Target: a bacterial type II toxin-antitoxin system mRNA interferase toxin of the RelE/StbE family.

Target sequence (residues cited without a prefix): MAYQVRIAKSATREIRSLDPQVKERIKVKLRWLGDNAEKVIHHRLSGLVLNQKEVFRLRVGDWRVFYLLSHENKEIQVLTVIHRSEAYRSLP

Starting antibody Fv (heavy chain H: and light chain L:, each numbered sequentially): VH: QVQLQQSGAELSKPGASVKMSCKASGYTFTDDNMHWIKQRPGQGLEWIGYIEPYDGFTEYNQNFKDKATLTADKSSSTAYMELSSLTSEDSAVYYCARLNLIDDYWGQGTTLTVSS VL: DIQLTQSPSSLAVSAGDNVTMSCKSSQSLLGRLTKEDILAWYQQKPGQSPKLLIYWTSKRHSGVPDRFTGSGSGTDFTLTISRVQVEDLAIYYCHQGRGGPTFGGGTKLEIK

Modelled complex:
Amino acid sequence: MAYQVRIAKSATREIRSLDPQVKERIKVKLRWLGDNAEKVIHHRLSGLVLNQKEVFRLRVGDWRVFYLLSHENKEIQVLTVIHRSEAYRSLP
Amino acid sequence: QVQLQQSGAELSKPGASVKMSCKASGYTFTDDNMHWIKQRPGQGLEWIGYIEPYDGFTEYNQNFKDKATLTADKSSSTAYMELSSLTSEDSAVYYCARLNLIDDYWGQGTTLTVSS
Amino acid sequence: DIQLTQSPSSLAVSAGDNVTMSCKSSQSLLGRLTKEDILAWYQQKPGQSPKLLIYWTSKRHSGVPDRFTGSGSGTDFTLTISRVQVEDLAIYYCHQGRGGPTFGGGTKLEIK
């Protein structure tokens, strides 16, 4: 069952500012993530919980997409998109 | 359960190179960056750089770009740091650390002594 | 680079005293994702690795006594140790993780 991918307001702004080819790669990868959310191994960020939910990371080239996952609601919420050069720790 | 086990103390001569290790356990090695930190006797902590074990990407403090080389072996969950052209100023304790926003873990440190 | 300036560099107090030490950042430490100030306090006892005490300015790490209190916001941060005990003899470092990691110069706490 495909999960609904929701993009936070701040992440929408970040994605809109990206080079068109990078933006398209991220959109394609997010669609794939939503379609396969039940089956994929999600890369959890150790030690980070926001609003009682674990935070996950998706790598797209040199970009990092951070998201929340709800299997109960079949939902993925994208929180932010940042370039790897700005992620000195696993999560800013 | 997270553990970072560093290699033993090193005694080296000026001009030589040394390679030290940091073996990780208790988490998925490729999920987090591995940082290296220097502490000279009686002095504070100085960040050297980090490696992303996932694909080998590195970032260095400018002061260490010509001194340190960071590598990682995913199959053994081990990070390495090589220090080149050793001088007495390289005598220090070197820590590996998994710096996660709320749950930082440090190795026990590797003492390097550089003397004639 | 984000610079962290700690003060005082050292202090000596009697057991049972309250102590306060300061950490000032050259720029904001507000996290992009967490929306918390990404400032930590470490304790380093002689001969040991640094130990995390406080993260995100005021959150105590597991097992840290409640006499250790972190506070502050923006660029000004404080560690307070109430009813100081002999085992608190250490150097205390602030550390920021908002950008490339940096550490303060440390505050050495001695017990008379």

All structures described here, and all gains, losses and neutral effects, are computed estimates rather than measurements.

## Round 1

The mutation H to S at position H:35 is predicted to be neutral, and the starting design remains the parent. This CDR-H1 histidine only grazes Y88 and R89, and the smaller serine makes no consistent target contact. H:Y50 gains a hydrogen bond to the R84 backbone, without net effect. The histidine appears to contribute little.

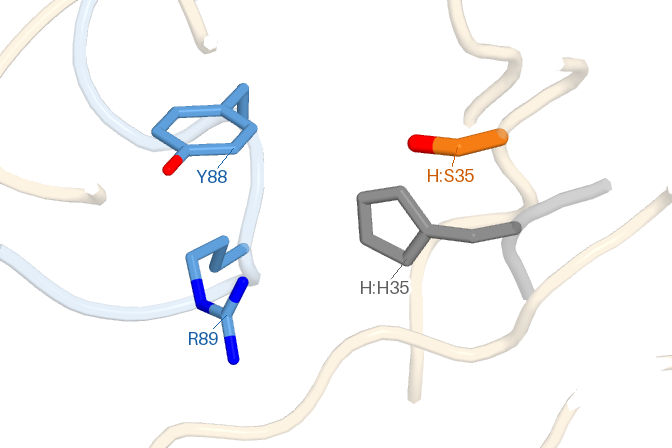
H to S at position H:35 beside Y88 and R89, with the old side chain in gray, the new one in orange and target residues in blue. In every panel, a dashed line is a polar contact in that particular model; some don't hold up in repeat predictions, and the text doesn't count them.

## Round 2

Together, D to S at position H:32 and F to E at position H:57 are predicted to be deleterious, and neither is kept. In the parent, H:D32 in CDR-H1 hydrogen-bonds to S90, and H:F57 in CDR-H2 rests against R84. The variant cannot be placed reliably on the target, so its contacts are unknown, and either mutation could be responsible.

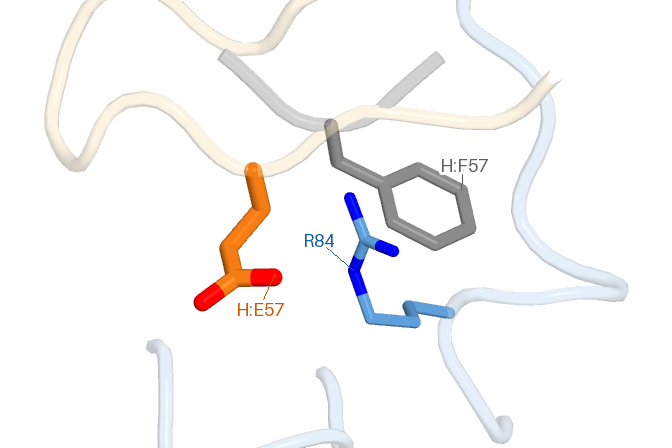
F to E at position H:57, shown with R84.

## Round 3

Changing D to Y at position H:104 has a neutral predicted effect, so the parent stands. The CDR-H3 aspartate forms a salt bridge with R89, whereas tyrosine finds no lasting partner, and L:L33 also loses contact with L50. The salt bridge may be dispensable because the parent also holds R89 through L:H95 and the H:N100 backbone.

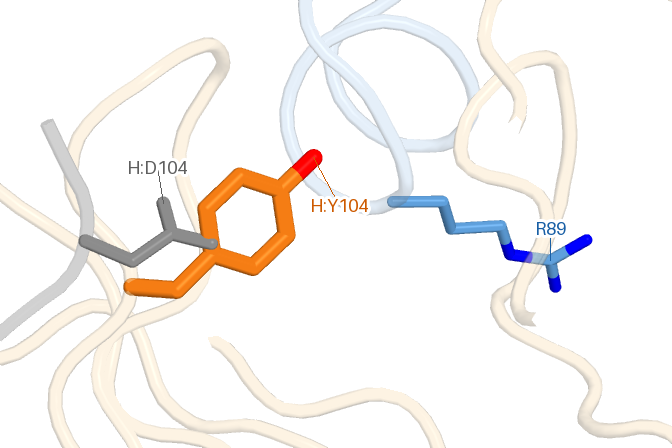
D to Y at position H:104, shown with R89.

## Round 4

A deleterious effect is predicted for F to M at position H:57, and phenylalanine stays. Both side chains lie against R84, and H:D55 even gains a salt bridge with R64. A plausible explanation is that a flat aromatic ring supports an arginine side chain better than flexible methionine does.

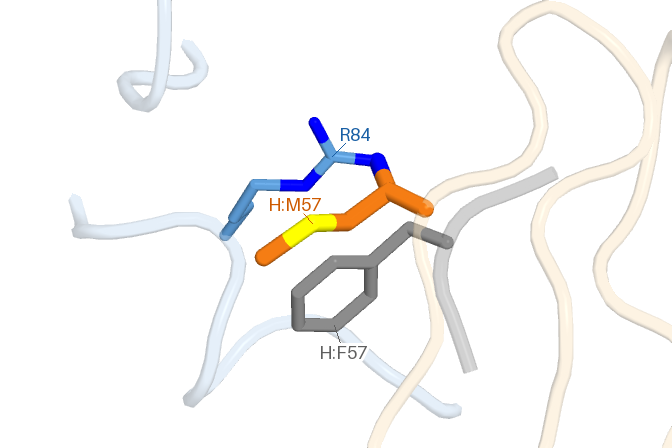
F to M at position H:57, shown with R84.

## Round 5

This round combines D to W at position H:31, F to K at position H:57 and L to F at position H:101. The set is predicted to be neutral and is not carried forward.

H:W31 keeps the backbone hydrogen bond to R57, adds one to H43, and lies against I41 and H43. H:K57 still contacts R84 and forms a salt bridge with D62. In CDR-H3, H:F101 spreads over L45, R89, S90 and L91, where leucine meets L91 and P92. R84 exchanges its salt bridge with H:D55 for one with H:E59, and its backbone gains a hydrogen bond from H:Y50. The added contacts bring no net advantage, though individual gains and losses may cancel.

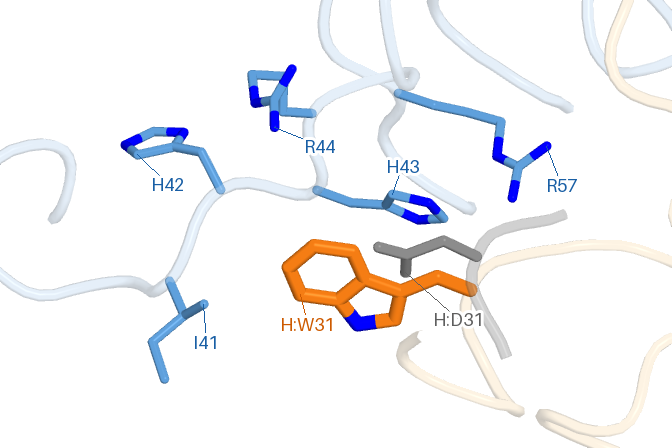
D to W at position H:31, shown with I41, H42, H43, R44 and R57.

## Round 6

The mutation E to Y at position H:52 is predicted to be strongly deleterious and is discarded. The CDR-H2 glutamate forms salt bridges with both R64 and R84, while the tyrosine variant yields no dependable model of the complex. Replacing a carboxylate between two arginines with a bulky, uncharged ring probably removes a central anchor.

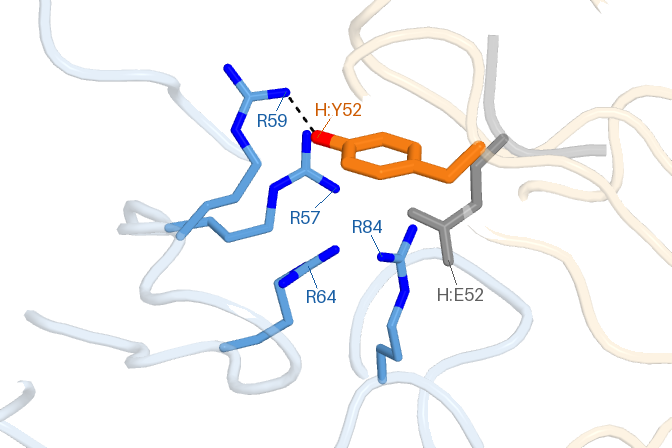
E to Y at position H:52, shown with R57, R59, R64 and R84.

## Round 7

Changing Y to H at position H:54 is predicted to be beneficial, and this variant becomes the parent. Both rings sit against R59 from CDR-H2, so the contacts do not explain the gain. The smaller imidazole may simply fit this arginine-rich surface more comfortably.

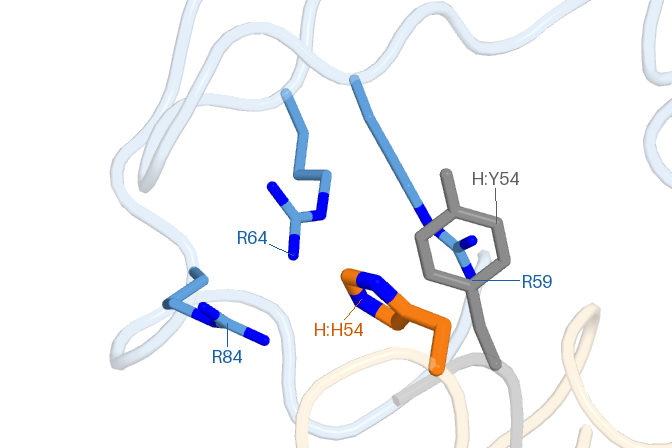
Y to H at position H:54, shown with R59, R64 and R84.

## Round 8

For F to N at position H:57, the prediction is deleterious, and the parent is retained. Asparagine only brushes R64 and R84, giving up the ring's close contact with R84. The salt bridge from H:D55 to R84 and the backbone hydrogen bond from H:T30 to R59 also disappear. In exchange, R84 engages H:E59 and the H:T58 backbone, and L:R32 pairs with E14. These polar contacts apparently fail to compensate, which supports the aromatic preference suggested by methionine.

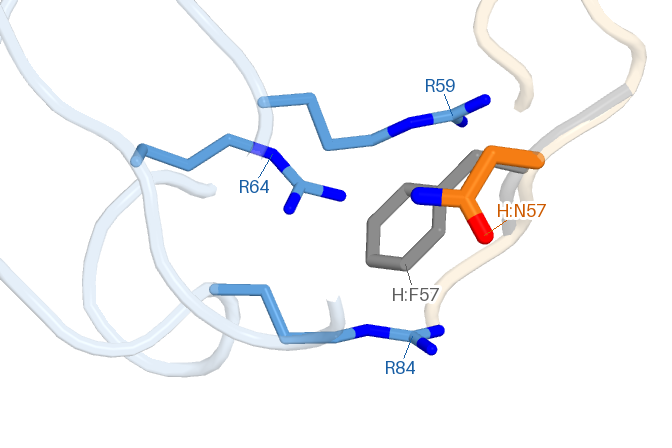
F to N at position H:57, shown with R59, R64 and R84, with the parent superimposed on the new pose.

## Round 9

The mutation Y to W at position H:50 is predicted to be neutral, and tyrosine is kept. Either aromatic residue at this CDR-H2 site contacts Y88, suggesting that there is room for a larger ring but little to gain from it.

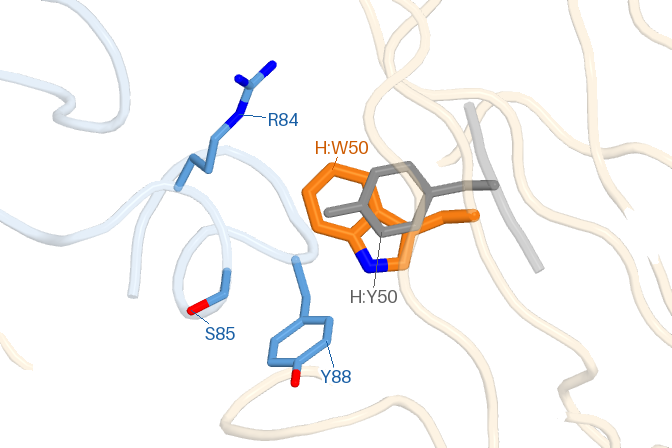
Y to W at position H:50, shown with R84, S85 and Y88.

## Round 10

The mutations are D to N at position H:55, L to I at position H:99 and G to R at position L:100. Their combined effect is predicted to be strongly deleterious, and all are dropped.

Uncharged H:N55 loses the salt bridge with R84 and scarcely reaches it. H:I99 turns a glancing contact with R89 into a closer one, while L:R100 in CDR-L3 loses the marginal contact that glycine has with Y88. Contacts also appear between H:L101 and P92, L:R32 and E14, and L:T34 and L50. Removing an acid and adding an arginine may be unfavorable against so basic a surface, but no single mutation can be blamed.

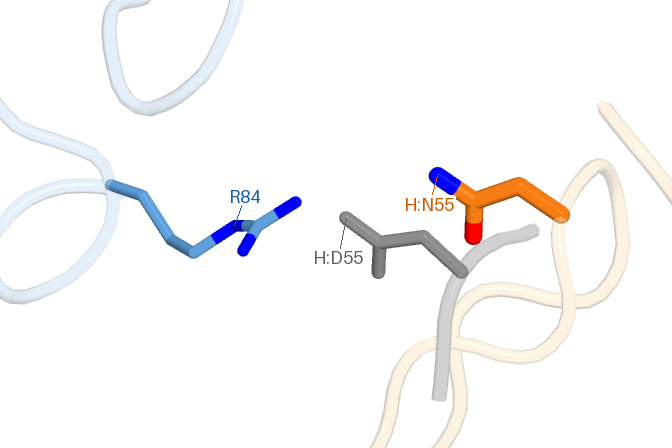
D to N at position H:55, shown with R84.

## Round 11

In combination, I to V at position H:102, T to V at position L:34 and G to K at position L:100 are predicted to be beneficial. All three enter the parent.

H:V102 in CDR-H3 keeps the isoleucine's contact with G47 but not that with S46. In CDR-L1, threonine only skims L48, L50 and P92, whereas the similarly sized, nonpolar L:V34 settles against L48. L:K100 lies against Y88, which glycine hardly reaches, and L:R32 gains contact with E86. Closer packing at L48 and Y88 could explain the gain, although the mutations are not separated here.

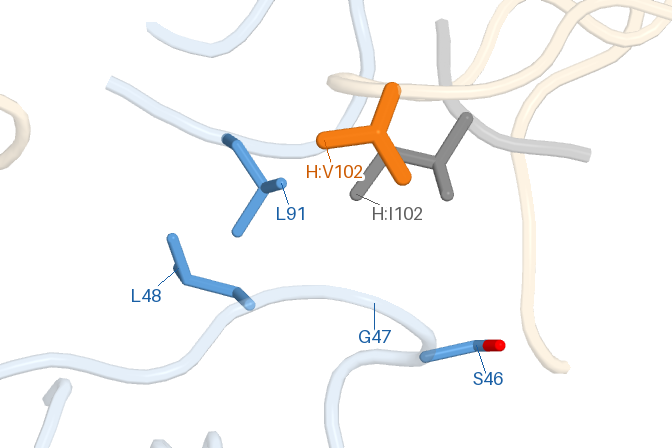
I to V at position H:102, shown with S46, G47, L48 and L91.

## Round 12

Pairing F to W at position H:57 with N to G at position H:100 gives a beneficial prediction, and both are carried forward. The larger indole retains R84 and extends to S85. H:G100 in CDR-H3 preserves the backbone hydrogen bond to R89, which needs no side chain. Framework residue L:Y42 gains a hydrogen bond to R89, and the backbones of L:G97 and S90 form another, while L:R32 loses E86. A broader aromatic surface, more room around R89, or both may contribute.

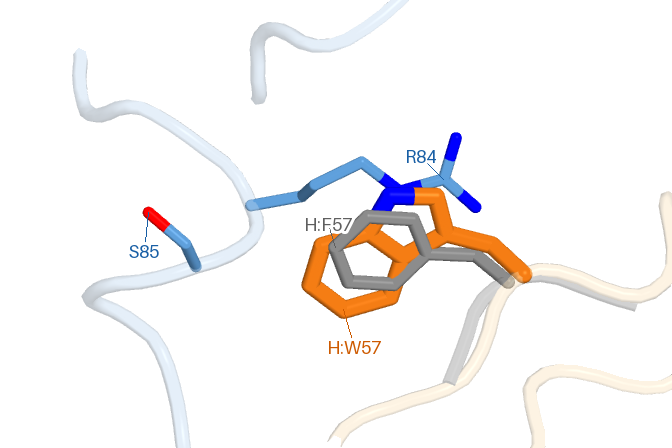
F to W at position H:57, shown with R84 and S85.

## Round 13

The mutation L to D at position H:101 is predicted to be deleterious and is not adopted. Leucine contacts the nonpolar L48 and P92. Aspartate instead lies against S90 and L91 and hydrogen-bonds to their backbone. R89 loses its contacts with H:L99 and L:Y42, and L50 its contact with L:L33. The new hydrogen bonds probably do not repay the lost packing and the cost of placing a charge among hydrophobic residues.

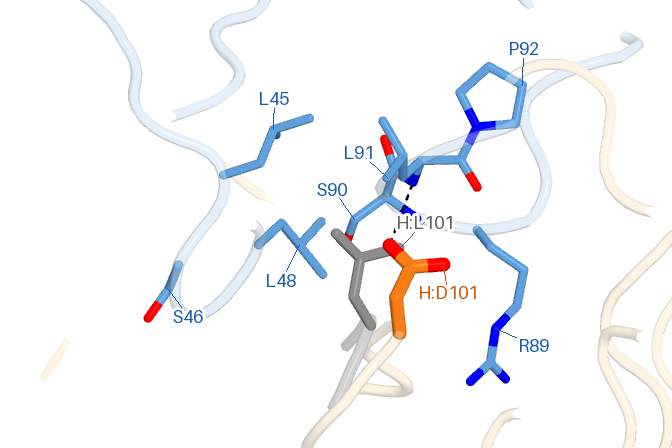
L to D at position H:101, shown with L45, S46, L48 and R89 through P92.

## Round 14

This round introduces W to Y at position H:57, L to G at position H:101 and V to S at position L:34. The combination is predicted to be deleterious, leaving the parent unchanged.

H:Y57 keeps R84 but not S85. H:G101 gives up L48 and P92 for faint contact with R89 and L91, and L:S34 trades L48 for a hydrogen bond between its backbone and that of P92. R89 loses H:L99, H:G100 and L:Y42 as partners. New hydrogen bonds join H:D32 to S90 and H:H35 to the Y88 backbone, and H:V102 reaches L91. All three side chains shrink, so reduced packing is a likely cause, though their shares are unknown.

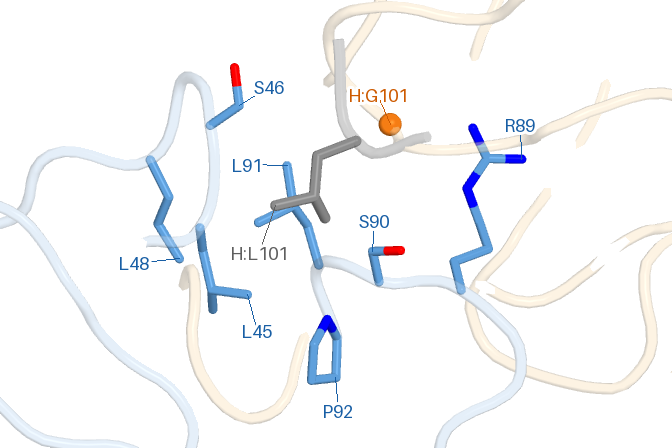
L to G at position H:101, shown with L45, S46, L48 and R89 through P92.

## Round 15

Changing L to P at position H:101 is predicted to be beneficial, and proline joins the parent. It rests against L91 in place of L48 and P92, and the backbone hydrogen bond between L:G97 and S90 is lost. The contacts alone do not account for the gain. Proline may hold CDR-H3 in a suitable conformation while keeping the site nonpolar, which neither aspartate nor glycine would be expected to do.

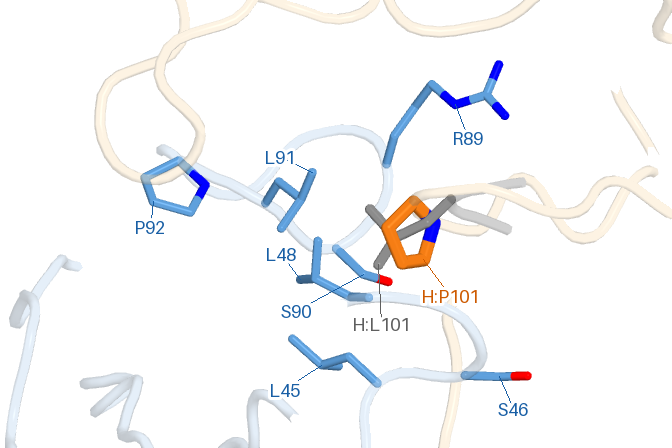
L to P at position H:101, shown with L45, S46, L48 and R89 through P92.

## Round 16

With H to E at position L:95, the predicted effect is neutral, and histidine stays. This CDR-L3 histidine both hydrogen-bonds to R89 and lies against it, whereas glutamate forms a salt bridge. The two ways of holding the arginine seem comparable, perhaps because H:D104 already supplies a countercharge.

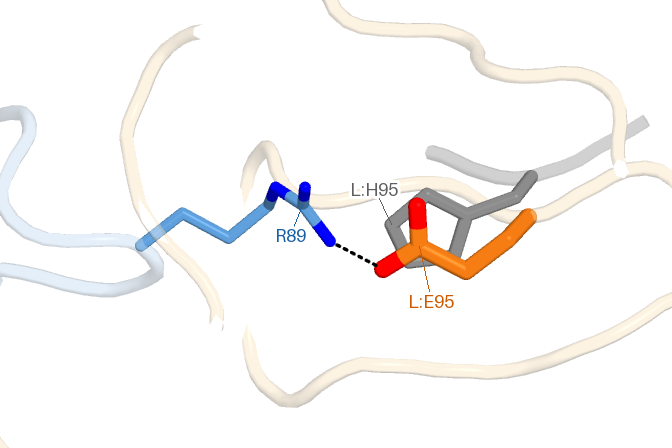
H to E at position L:95, shown with R89.

## Round 17

The reversion V to I at position H:102 is predicted to be neutral, so valine remains. Both residues contact G47, and the extra carbon makes no evident difference. This suggests that the gain in round 11 owes more to the light-chain mutations, although the surrounding loop has since changed.

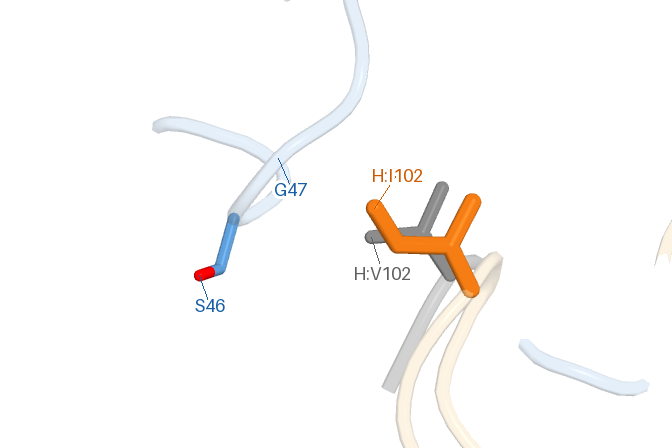
V to I at position H:102, shown with S46 and G47.

## Final design

The best design is the parent established in round 15. It carries H:H54, H:W57, H:G100, H:P101, H:V102, L:V34 and L:K100. Together these mutations are predicted to be strongly beneficial relative to the start, and the interface is modelled with confidence.

Final sequence: VH: QVQLQQSGAELSKPGASVKMSCKASGYTFTDDNMHWIKQRPGQGLEWIGYIEPHDGWTEYNQNFKDKATLTADKSSSTAYMELSSLTSEDSAVYYCARLGPVDDYWGQGTTLTVSS VL: DIQLTQSPSSLAVSAGDNVTMSCKSSQSLLGRLVKEDILAWYQQKPGQSPKLLIYWTSKRHSGVPDRFTGSGSGTDFTLTISRVQVEDLAIYYCHQGRGKPTFGGGTKLEIK

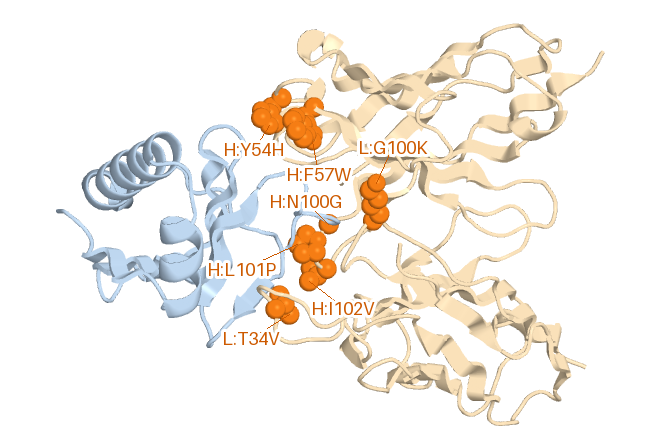
The final complex, with the target in pale blue, the binder in pale orange and side chains that differ from the start as orange spheres.

## What the target favors

At R59, R64 and R84, the predictions favor acids flanked by aromatic rings. H:E52 bridges R64 and R84 and is the clearest requirement, while the evidence for H:D55 is less direct. Histidine is preferred to tyrosine at H:54, and in the final model it also hydrogen-bonds to R84. H:57 suits a large aromatic residue, with tryptophan in the best design.

Around Y88 to P92, the predictions favor a compact, uncharged CDR-H3 tip, with proline at H:101 beside H:G100 and either valine or isoleucine at H:102. R89 is held by H:L99, the H:G100 backbone, H:D104, L:Y42 and L:H95, with some tolerance for change at H:104 and L:95. Y88 is met by an aromatic residue at H:50 and by L:K100 and L:P101. The hydrophobic side chains L:L33, L:V34 and L:W56 cover the patch formed by L48, L50, F66 and L79.

The predictions argue against replacing the H:52 acid with a bulky neutral residue, placing methionine or asparagine at H:57, putting an acid at H:101, or shrinking several packing residues at once. Extra hydrogen bonds and salt bridges also appear in deleterious variants, so they are a poor reason to give up well-fitted aromatic or nonpolar contacts.